# Side-chain changes in a nanobody directed at a VapC family toxin

The target is a type II toxin-antitoxin system VapC family toxin from an unclassified Okeania.

Target sequence: MSKFVVDANVAIKWVIPEIQTELVLSLLNNQDNLLLVPDFFFPEIGNILWKRVRRGEMNITQAQLSLDTLKSVDIKVFPSEPLIKSALDIAYRINQAVYDCVYLSLAINHQCLMVKSIQN

Starting nanobody (VHH) binder, numbered sequentially along the chain: QVQLQESGGGLVQAGGSLRLSCAASGQTSSIRIMGWFRQAPGKEREFVALIWKSNGGTYYADSVQGRFTISRDNAETTVYLQMNSLKPEDTAVYYCAAAAGLNVLEEEAWDYWGQGTQVTVSS

Structure prediction before any mutation:
């Protein structure tokens, strides 16, 4: 039905509550939504969780549980390598990090929206 | 809303087995996670096991890993806790719980709770 590219900062709010959690949970409540990510999404999630463990905000057991919980969500993972030339062009045009632009390139390629969390 | 009803508690000798059941009723389509907690006398309630509705994946507390198995029926409204190789330390009230969200790190994030069933393991 509807397709959405989601970044790691959005998905992490599903398992670690913060101010935007209710808004981003709405993506999961519609079973017809297809959630798309590039293949570095899960390594990116892992690094976010590791930083929290390193800062003493959670222990490794909690981090592993959070990761397993995210893996229970039906997320379609796509190779990033075929997207990299388009992502680089986008990064040049809008002056943004290539990693962010891979998400945008994926969204363009699938003719869908990207959901990005609001930063400070 | 959702109602949870536990059954299967009782008295068993150390080394024995018990199977707990938890039947969910009401608006169960909202449930994403079901699980078990337990509370021993004089202790805080602690996590035991959970199962994700979406993929049937499971997760266990270290103290029960390899001895307990959480599972579900085909309709996915009843979960079971198969408890093998029981020890006196497993004596507790066992609570079934369910969550509509994905945050399972805090007990307060679990939305629905049963009334508990007593498990007593004698030496």
């Amino acid at each position: 039905m509807s397709k959405f590219v989601v970044d790691a900062n959005v998905a992490i709010k599903w398992v670690i509550p913060e101010i935007q959690t209710e808004l981003v949970l709405s993506l999961l409540n519609n079973q017809d939504n297809l959630l798309l990510v590039p293949d570095f999404f899960f390594p990116e999630i892992g690094n976010i969780l590791w930083k929290r463990v390193r800062r003493g905000e959670m222990n490794i057991t909690q981090a592993q549980l959070s990761l397993d919980t995210l893996k229970s969500v039906d997320i379609k993972v796509f190779p990033s390598e075929p997207l990299i030339k388009s992502a680089l062009d986008i990064a040049y045009r809008i002056n943004q990090a290539v990693y962010d632009c891979v998400y945008l390139s994926l969204a363009i390629n699938h003719q869908c929206l990207m959901v990005k969390s609001i930063q400070n | 809303q959702v109602q949870l009803q536990e059954s299967g508690g009782g008295l068993v000798q150390a080394g024995g087995s018990l199977r707990l059941s938890c039947a969910a009723s009401g608006q169960t389509s909202s449930i994403r996670i079901m699980g078990w907690f337990r509370q021993a006398p004089g202790k805080e309630r602690e996590f035991v096991a959970l199962i994700w509705k979406s993929n049937g994946g499971t997760y266990y507390a270290d103290s029960v890993q390899g001895r307990f198995t959480i599972s579900r029926d085909n309709a996915e409204t009843t979960v079971y806790l198969q408890m093998n190789s029981l020890k006196p330390e497993d004596t507790a009230v066992y609570y079934c719980a369910a969550a509509a969200g994905l945050n399972v790190l805090e007990e307060e994030a679990w939305d629905y709770w049963g009334q508990g069933t007593q498990v007593t393991v004698s030496s």

All structures and outcomes described here are computational predictions, assessed at the binding interface rather than measured.

## 1. Trp52 to Tyr and Asn103 to Val

The first candidate changes binder Trp52 to Tyr in CDR2 and Asn103 to Val in CDR3. Trp52 rests against target helix residues Leu65, Asp68, Thr69 and Ser72, while Asn103 touches Pro17 in a target loop. In the predictions, the pair appears to compromise binding. No reliable pose emerges, so contacts cannot explain the loss or assign it to either change. The starting sequence remains the working design.

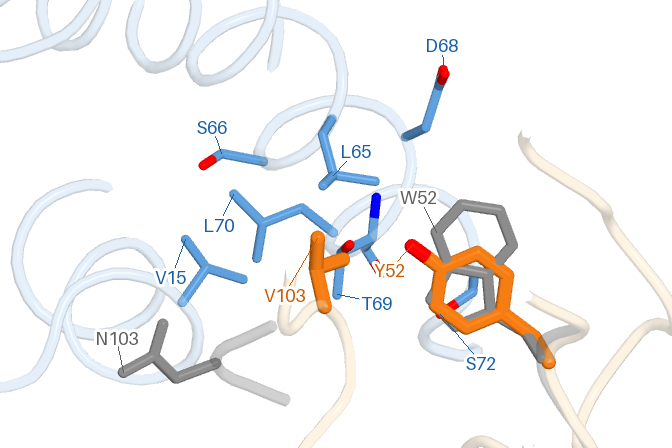
Binder Trp52 to Tyr and Asn103 to Val are laid onto the earlier pose, with old side chains gray, new ones orange and target residues, including Val15, Leu65, Asp68 and Thr69, blue. Here and below, any dashes link polar atoms that lie close in one sampled model; some don't hold up in repeat predictions, and the text doesn't count them.

## 2. Trp52 to His and Tyr59 to Ile

This candidate changes binder Trp52 to His and Tyr59 to Ile, replacing two CDR2 aromatics that both touch target Leu65. Owing to these changes, the modelled complex weakens. The new side chains cannot be placed with confidence. Both are smaller than the originals and may cover less of the target helix.

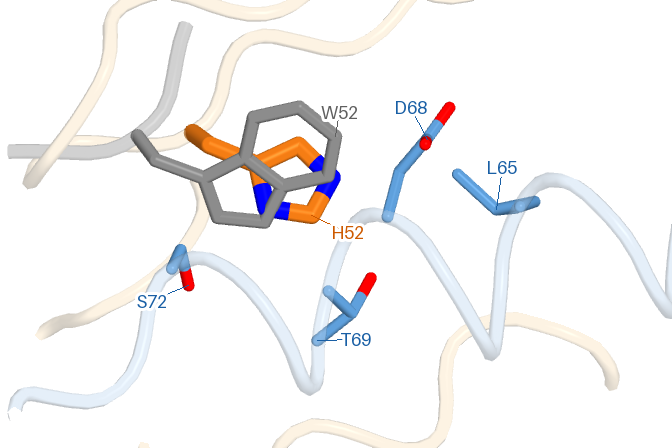
Binder Trp52 to His is shown with target Leu65, Asp68, Thr69 and Ser72.

## 3. Arg32 to Tyr and Tyr59 to Asp

Binder Arg32, in CDR1, hydrogen bonds to target Asn29, and binder Tyr59 lies against target Leu65. If Arg32 is changed to Tyr and Tyr59 to Asp, the binder is predicted to bind less strongly. Its bound position is uncertain. A carboxylate would be a poor partner for the target's nonpolar Leu65 and could be repelled by its Asp68, although losing the arginine may also matter.

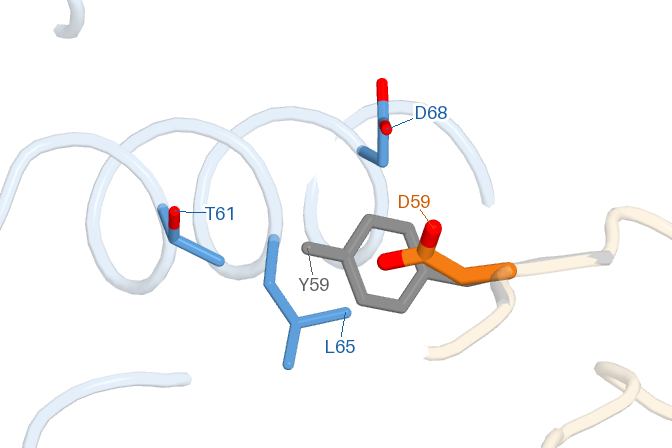
Binder Tyr59 to Asp is laid onto the earlier pose beside target Thr61, Leu65 and Asp68.

## 4. Trp52 to Leu and Leu102 to Arg

Binder Trp52, which covers the target helix from Leu65 to Ser72, changes to Leu. Binder Leu102, a CDR3 residue touching target Trp14, Leu28 and Thr69, changes to Arg. The binder bearing both is computed to engage the target less tightly than the working design does. No dependable structure results, but placing a charge among largely nonpolar neighbours is a plausible cost, as is removing the ring at position 52.

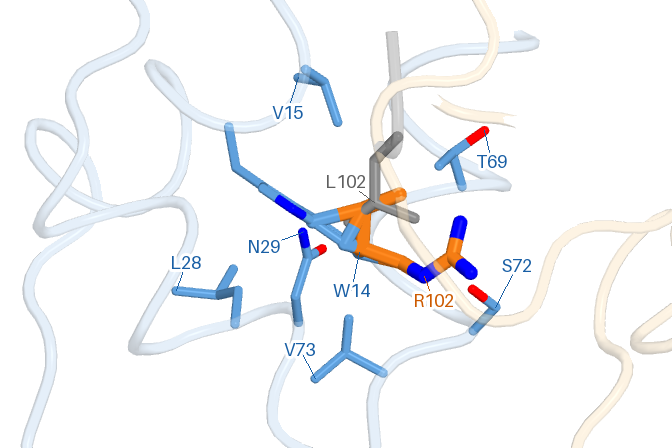
Binder Leu102 to Arg is shown among target residues including Trp14, Leu28, Thr69 and Val73.

## 5. Arg32 to Asn and Trp52 to Arg

Here binder Arg32, the partner of target Asn29, changes to Asn, and binder Trp52, on target Leu65, Asp68, Thr69 and Ser72, changes to Arg. By prediction, this binder should bind less avidly than the working design. Its pose is unresolved. Arginine could in principle pair with target Asp68, but any such benefit seems insufficient to offset the two replacements.

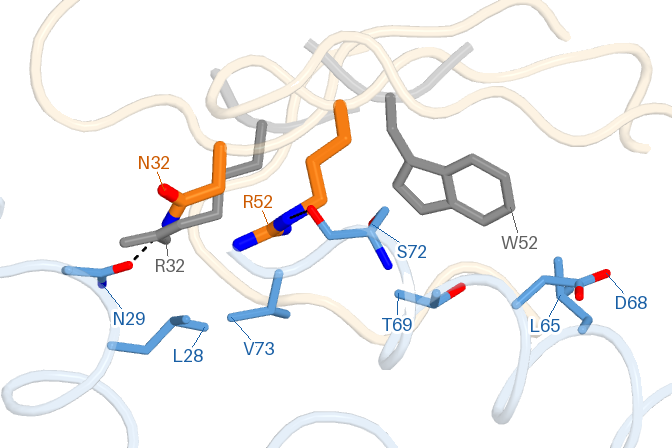
Binder Trp52 to Arg and Arg32 to Asn are shown with target residues including Asn29, Leu65, Asp68 and Thr69.

## 6. Asn103 to Val and Leu105 to Ala

This candidate changes binder Asn103 to Val and Leu105 to Ala. Asn103 touches target Pro17, and Leu105 touches target Gln62 and Leu65. In the model, the pair appears to boost binding, and both changes enter the working design.

Val103 meets a longer stretch of the target loop, covering Val15, Ile16 and Pro17. Ala105 retains only target Gln62, and binder Trp52 also loses contact with target Leu65. Valine probably suits the nonpolar loop better than an amide does, while alanine may ease crowding against the helix. This comparison alone does not separate their contributions.

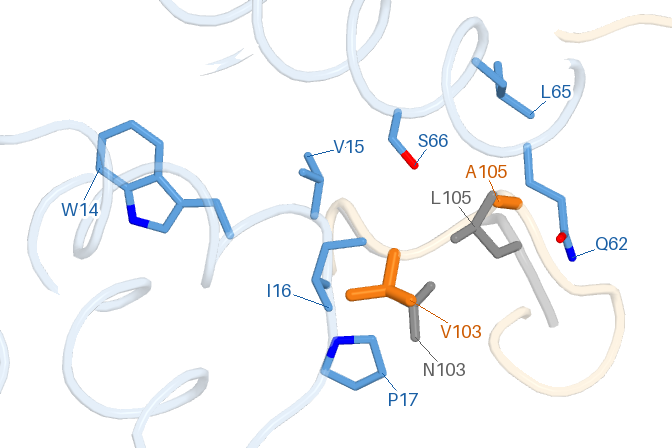
Binder Asn103 to Val and Leu105 to Ala are shown with target residues including Val15, Ile16, Pro17, Gln62 and Leu65.

## 7. Trp52 to Gln and Glu106 to Asn

Binder Trp52 now lies against target Asp68, Thr69 and Ser72 and hydrogen bonds to Thr69, whereas binder Glu106 only grazes target Gln62. The candidate changes Trp52 to Gln and Glu106 to Asn. As a result, the predicted complex weakens greatly, and no trustworthy pose is found. Glutamine can form hydrogen bonds but lacks a broad ring face, which may be the larger loss given how little contact Glu106 makes.

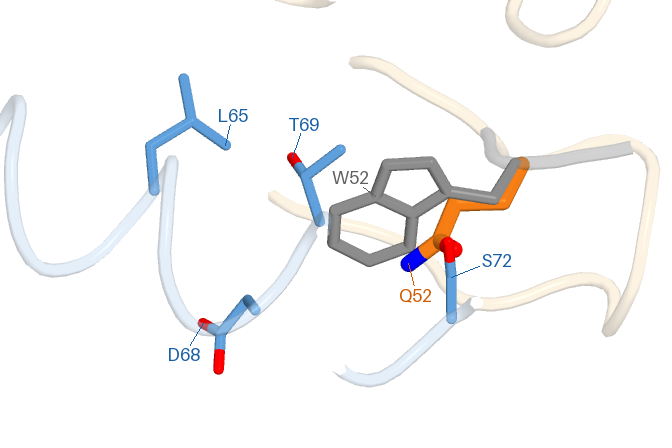
Binder Trp52 to Gln is laid onto the earlier pose beside target Leu65, Asp68, Thr69 and Ser72.

## 8. Tyr59 to His and Leu102 to Asn

Binder Tyr59 contacts target Leu65, and binder Leu102 contacts target Trp14 and Thr69. If Tyr59 is changed to His and Leu102 to Asn, the binder is expected to bind far less strongly. The geometry is too uncertain to give new contacts. Both changes bring more polar groups to hydrophobic contacts, where they would probably shed water without gaining good partners.

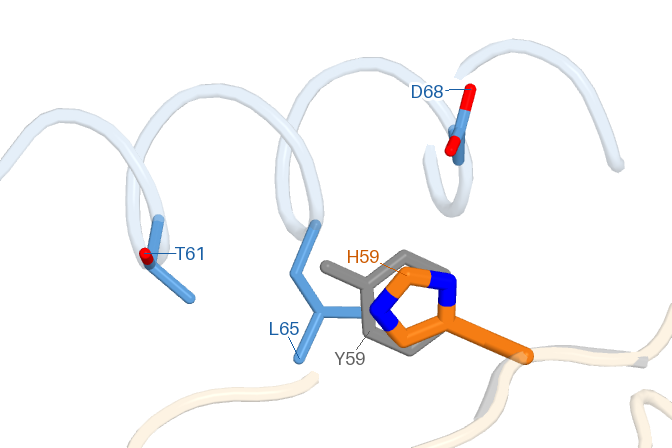
Binder Tyr59 to His is laid onto the earlier pose near target Thr61, Leu65 and Asp68.

## 9. Trp52 to Tyr

The only change is binder Trp52 to Tyr, replacing the indole that touches target Asp68, Thr69 and Ser72 and hydrogen bonds to Thr69. The binder bearing it is predicted to engage the target far more tightly than the working design does, and Tyr52 is carried forward.

Tyr52 keeps all three packing partners and hydrogen bonds to target Asp68 and to both the side chain and backbone of Thr69. Binder Tyr59 also gains contact with target Asp68. The phenol seems to suit this partly polar helix face by combining a ring with a well-placed hydroxyl. Candidate 1 differs from this sequence only in having Leu105, so alanine at that position matters when Tyr52 and Val103 are present.

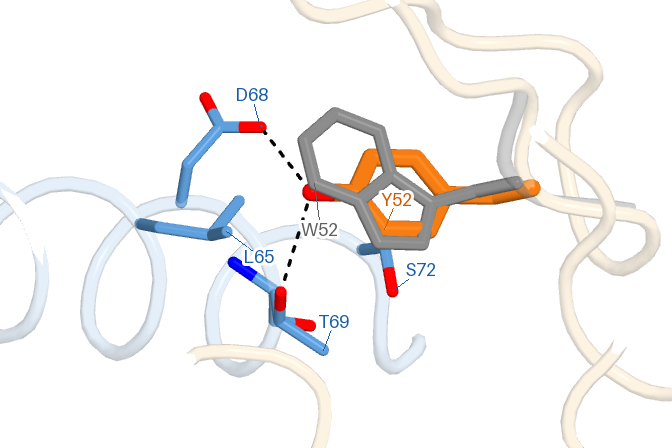
Binder Trp52 to Tyr is shown against target Leu65, Asp68, Thr69 and Ser72.

## 10. Arg32 to Lys and Gly101 to Asn

This candidate changes binder Arg32 to Lys and Gly101 to Asn. The arginine hydrogen bonds to target Asn29, and the glycine brushes target Leu25. This binder should, by computation, bind far less avidly than the working design. It has no well-defined placement. Lysine keeps the charge but may miss arginine's hydrogen-bonding geometry, and a side chain at position 101 could crowd the target or strain CDR3.

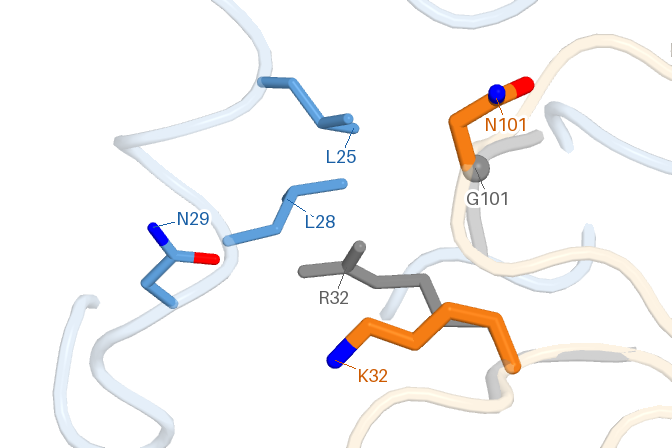
Binder Arg32 to Lys and Gly101 to Asn are laid onto the earlier pose with target Leu25, Leu28 and Asn29.

## 11. Ala99 to Leu and Glu107 to Ile

Binder Ala99 changes to Leu and Glu107 to Ile, at two CDR3 positions that make no consistent contact with the target. According to the predictions, the pair appears to boost binding, and both changes join the working design.

Neither new side chain settles against the target, but the backbone of binder Ala105 gains a hydrogen bond to target Gln62. The benefit may therefore be indirect, arising from the shape of CDR3, and it cannot be credited to either change alone.

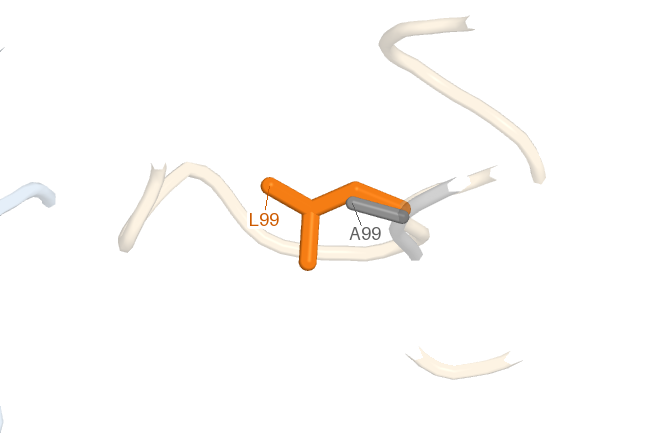
Binder Ala99 to Leu is shown with no target residue close enough to be drawn.

## 12. Ala105 to Val

Binder Ala105, which touches target Gln62 and bonds to it through the backbone, changes to Val. Owing to this change, the computed complex weakens. Val105 reaches target Leu65 as well as Gln62, but the backbone hydrogen bond disappears and binder Leu102 loses contact with target Leu25. As with leucine at position 105, the extra bulk may keep CDR3 from seating well despite the added contact.

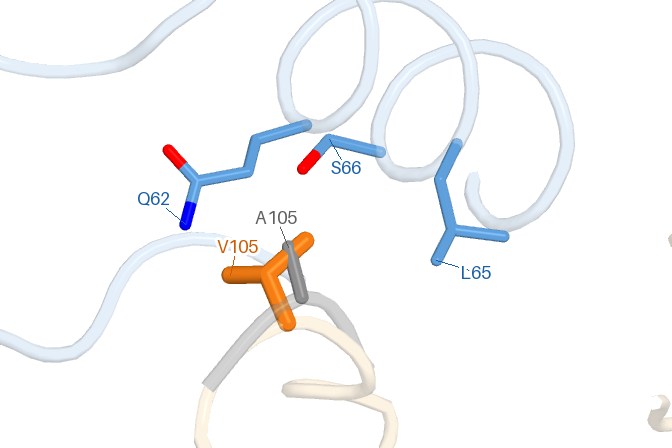
Binder Ala105 to Val is shown beside target Gln62, Leu65 and Ser66.

## 13. Tyr52 to Phe and Leu102 to Ile

Binder Tyr52 hydrogen bonds to target Asp68 and Thr69, and binder Leu102 sits among target Trp14, Leu25 and Thr69. With Tyr52 changed to Phe and Leu102 to Ile, the binder is predicted to bind far less strongly. No credible bound arrangement is obtained. Phenylalanine lacks the hydrogen-bonding hydroxyl, and isoleucine branches closer to the backbone than leucine, so either conservative change could be responsible.

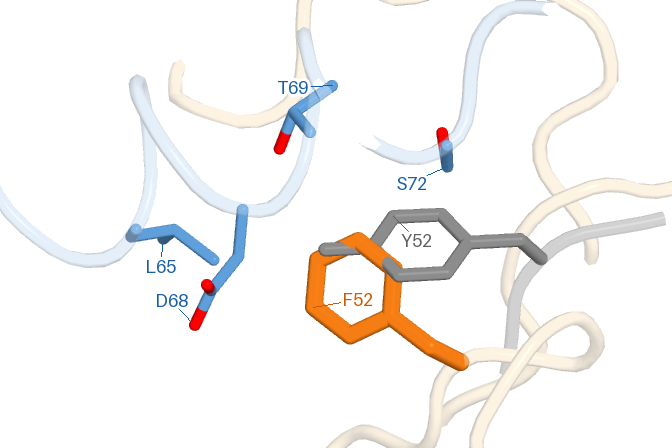
Binder Tyr52 to Phe is shown with target Leu65, Asp68, Thr69 and Ser72.

## 14. Tyr52 to Trp

This candidate changes binder Tyr52 to Trp, restoring the starting residue in place of the phenol bonded to target Asp68 and Thr69. In the model, this binder engages the target far less tightly than the working design does.

Trp52 touches target Leu65, Asp68, Thr69 and Ser72, and binder Leu50 gains contact with Leu65. However, only the hydrogen bond to the Thr69 side chain survives at position 52. Binder Tyr59 also loses target Asp68, and binder Leu102 loses target Leu25. Together with candidate 9, this suggests that tyrosine's hydrogen bonds and fit outweigh the larger surface of tryptophan.

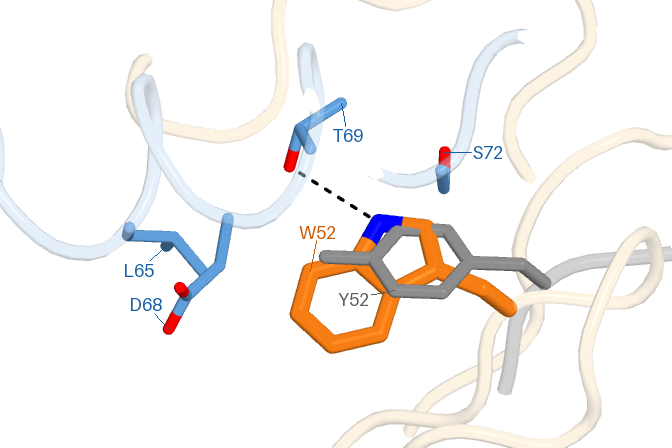
Binder Tyr52 to Trp is shown against target Leu65, Asp68, Thr69 and Ser72.

## 15. Arg32 to Asn and Ile107 to Gln

Binder Arg32, which leans on target Leu25 and hydrogen bonds to Asn29, changes to Asn. Binder Ile107, which has no regular target partner, changes to Gln. The resulting binder is expected to bind far less avidly than the working design. Its contacts cannot be established. Asparagine may be too short to serve both of arginine's partners, and Gln107 could alter the shape of CDR3.

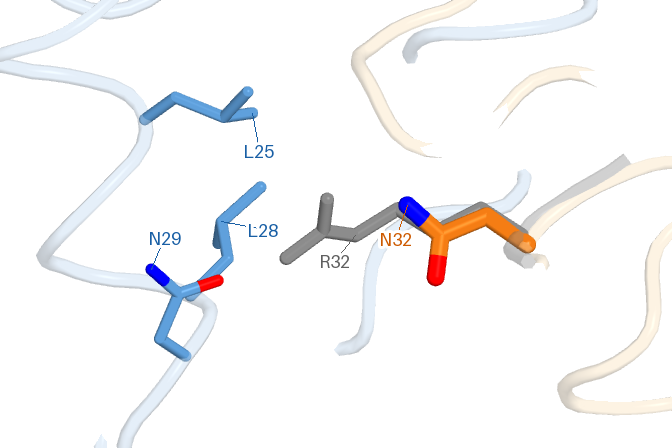
Binder Arg32 to Asn is laid onto the earlier pose near target Leu25, Leu28 and Asn29.

## 16. Tyr59 to Ser and Val104 to Phe

This candidate changes binder Tyr59 to Ser and Val104 to Phe. Tyr59 covers target Leu65 and Asp68, while Val104 touches target Leu65 and Thr69. In the predictions, the pair appears to compromise binding severely. The pose is in doubt, but serine would probably leave part of the helix uncovered, and phenylalanine may be too large for the space valine occupies.

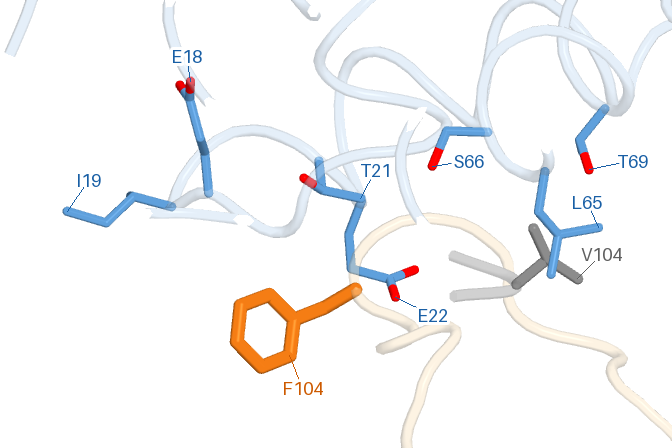
Binder Val104 to Phe is laid onto the earlier pose among target residues including Thr21, Leu65, Ser66 and Thr69.

## 17. Leu102 to Tyr and Ala105 to Thr

Binder Leu102, against target Trp14, Leu25 and Thr69, changes to Tyr, and binder Ala105, against target Gln62, changes to Thr. With these changes, the modelled complex weakens greatly.

Tyr102 keeps target Thr69 but exchanges Trp14 and Leu25 for Leu28 and Val73. Thr105 touches target Gln62 and Leu65 without the backbone hydrogen bond, much as Val105 does. Binder Arg32 gains a hydrogen bond to the backbone of target Leu28, while binder Tyr52 loses its bond to target Asp68. The two larger residues probably shift the interface away from its more favorable contacts.

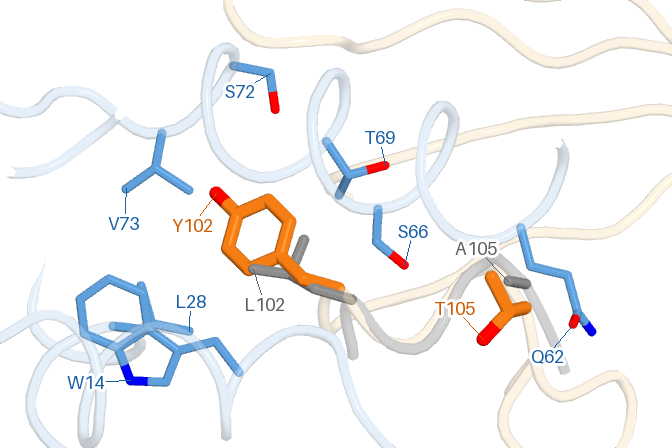
Binder Leu102 to Tyr and Ala105 to Thr are shown with target residues including Trp14, Leu28, Gln62, Thr69 and Val73.

## 18. Tyr52 to Asn and Leu102 to Ile

Binder Tyr52 rests on target Asp68, Thr69 and Ser72, bonding to the first two, and binder Leu102 touches target Trp14, Leu25 and Thr69. If Tyr52 is changed to Asn and Leu102 to Ile, the binder is computed to bind far less strongly. No reliable complex is available to explain this. Asparagine lacks tyrosine's reach and ring, though Ile102, shared with candidate 13, may also contribute.

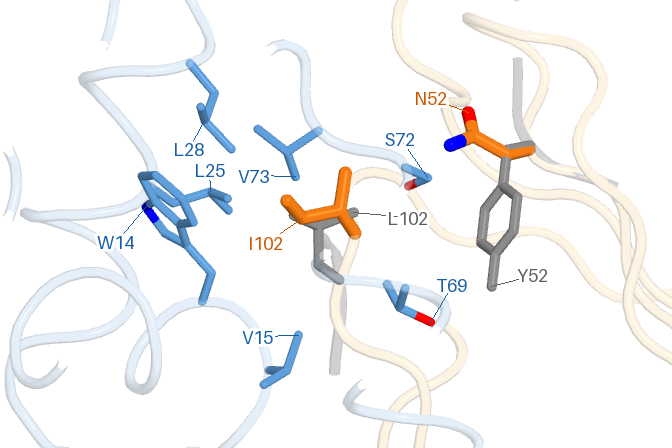
Binder Leu102 to Ile and Tyr52 to Asn are laid onto the earlier pose with target residues including Trp14, Leu25, Thr69 and Ser72.

## The final design and what the predictions favor

Candidate 11 is the best design overall, carrying Trp52 to Tyr, Ala99 to Leu, Asn103 to Val, Leu105 to Ala and Glu107 to Ile. It is predicted to bind far more strongly than the starting nanobody, with moderate confidence in the modelled interface.

Final sequence: QVQLQESGGGLVQAGGSLRLSCAASGQTSSIRIMGWFRQAPGKEREFVALIYKSNGGTYYADSVQGRFTISRDNAETTVYLQMNSLKPEDTAVYYCAALAGLVVAEIEAWDYWGQGTQVTVSS

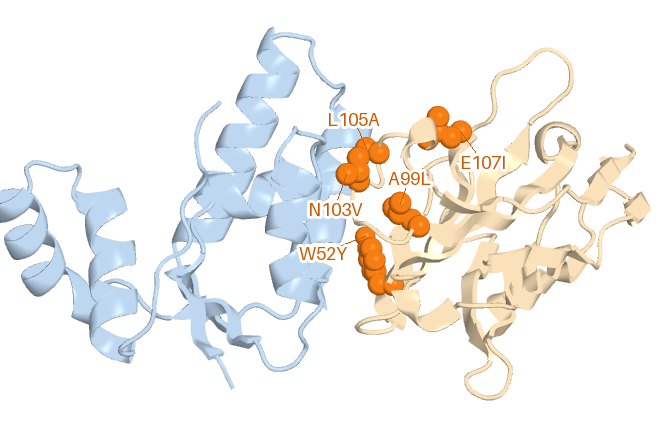
The whole final complex is shown with the target pale blue, the binder pale orange and the side chains that differ from the start as orange spheres.

Along the target's helical surface from Gln62 to Ser72, the predictions favor a mix of packing and hydrogen bonds. The clearest preferences, each isolated by single changes, are tyrosine at binder position 52, bonding to target Asp68 and Thr69, and a small alanine at 105, whose backbone bonds to target Gln62. Binder Tyr59 and Val104 supply an aromatic ring and a compact nonpolar group around target Leu65. Binder Ser54, which is never varied, hydrogen bonds to the backbone of target Ser72.

The other preferences rest on paired changes and are less certain. The predictions favor binder Leu102 against target Trp14, Leu25 and Thr69, a nonpolar binder Val103 against target Val15 and Pro17, and the long binder Arg32 reaching target Leu25 and Asn29. Binder Leu99 and Ile107 appear to help indirectly as a pair.

In the binder, the predictions disfavor tryptophan in place of Tyr52 and extra bulk at 105, even though both add contact with target Leu65. They also disfavor the combinations tried that replace Arg32, shrink Tyr59, enlarge Val104, or make Leu102 polar, charged or differently shaped.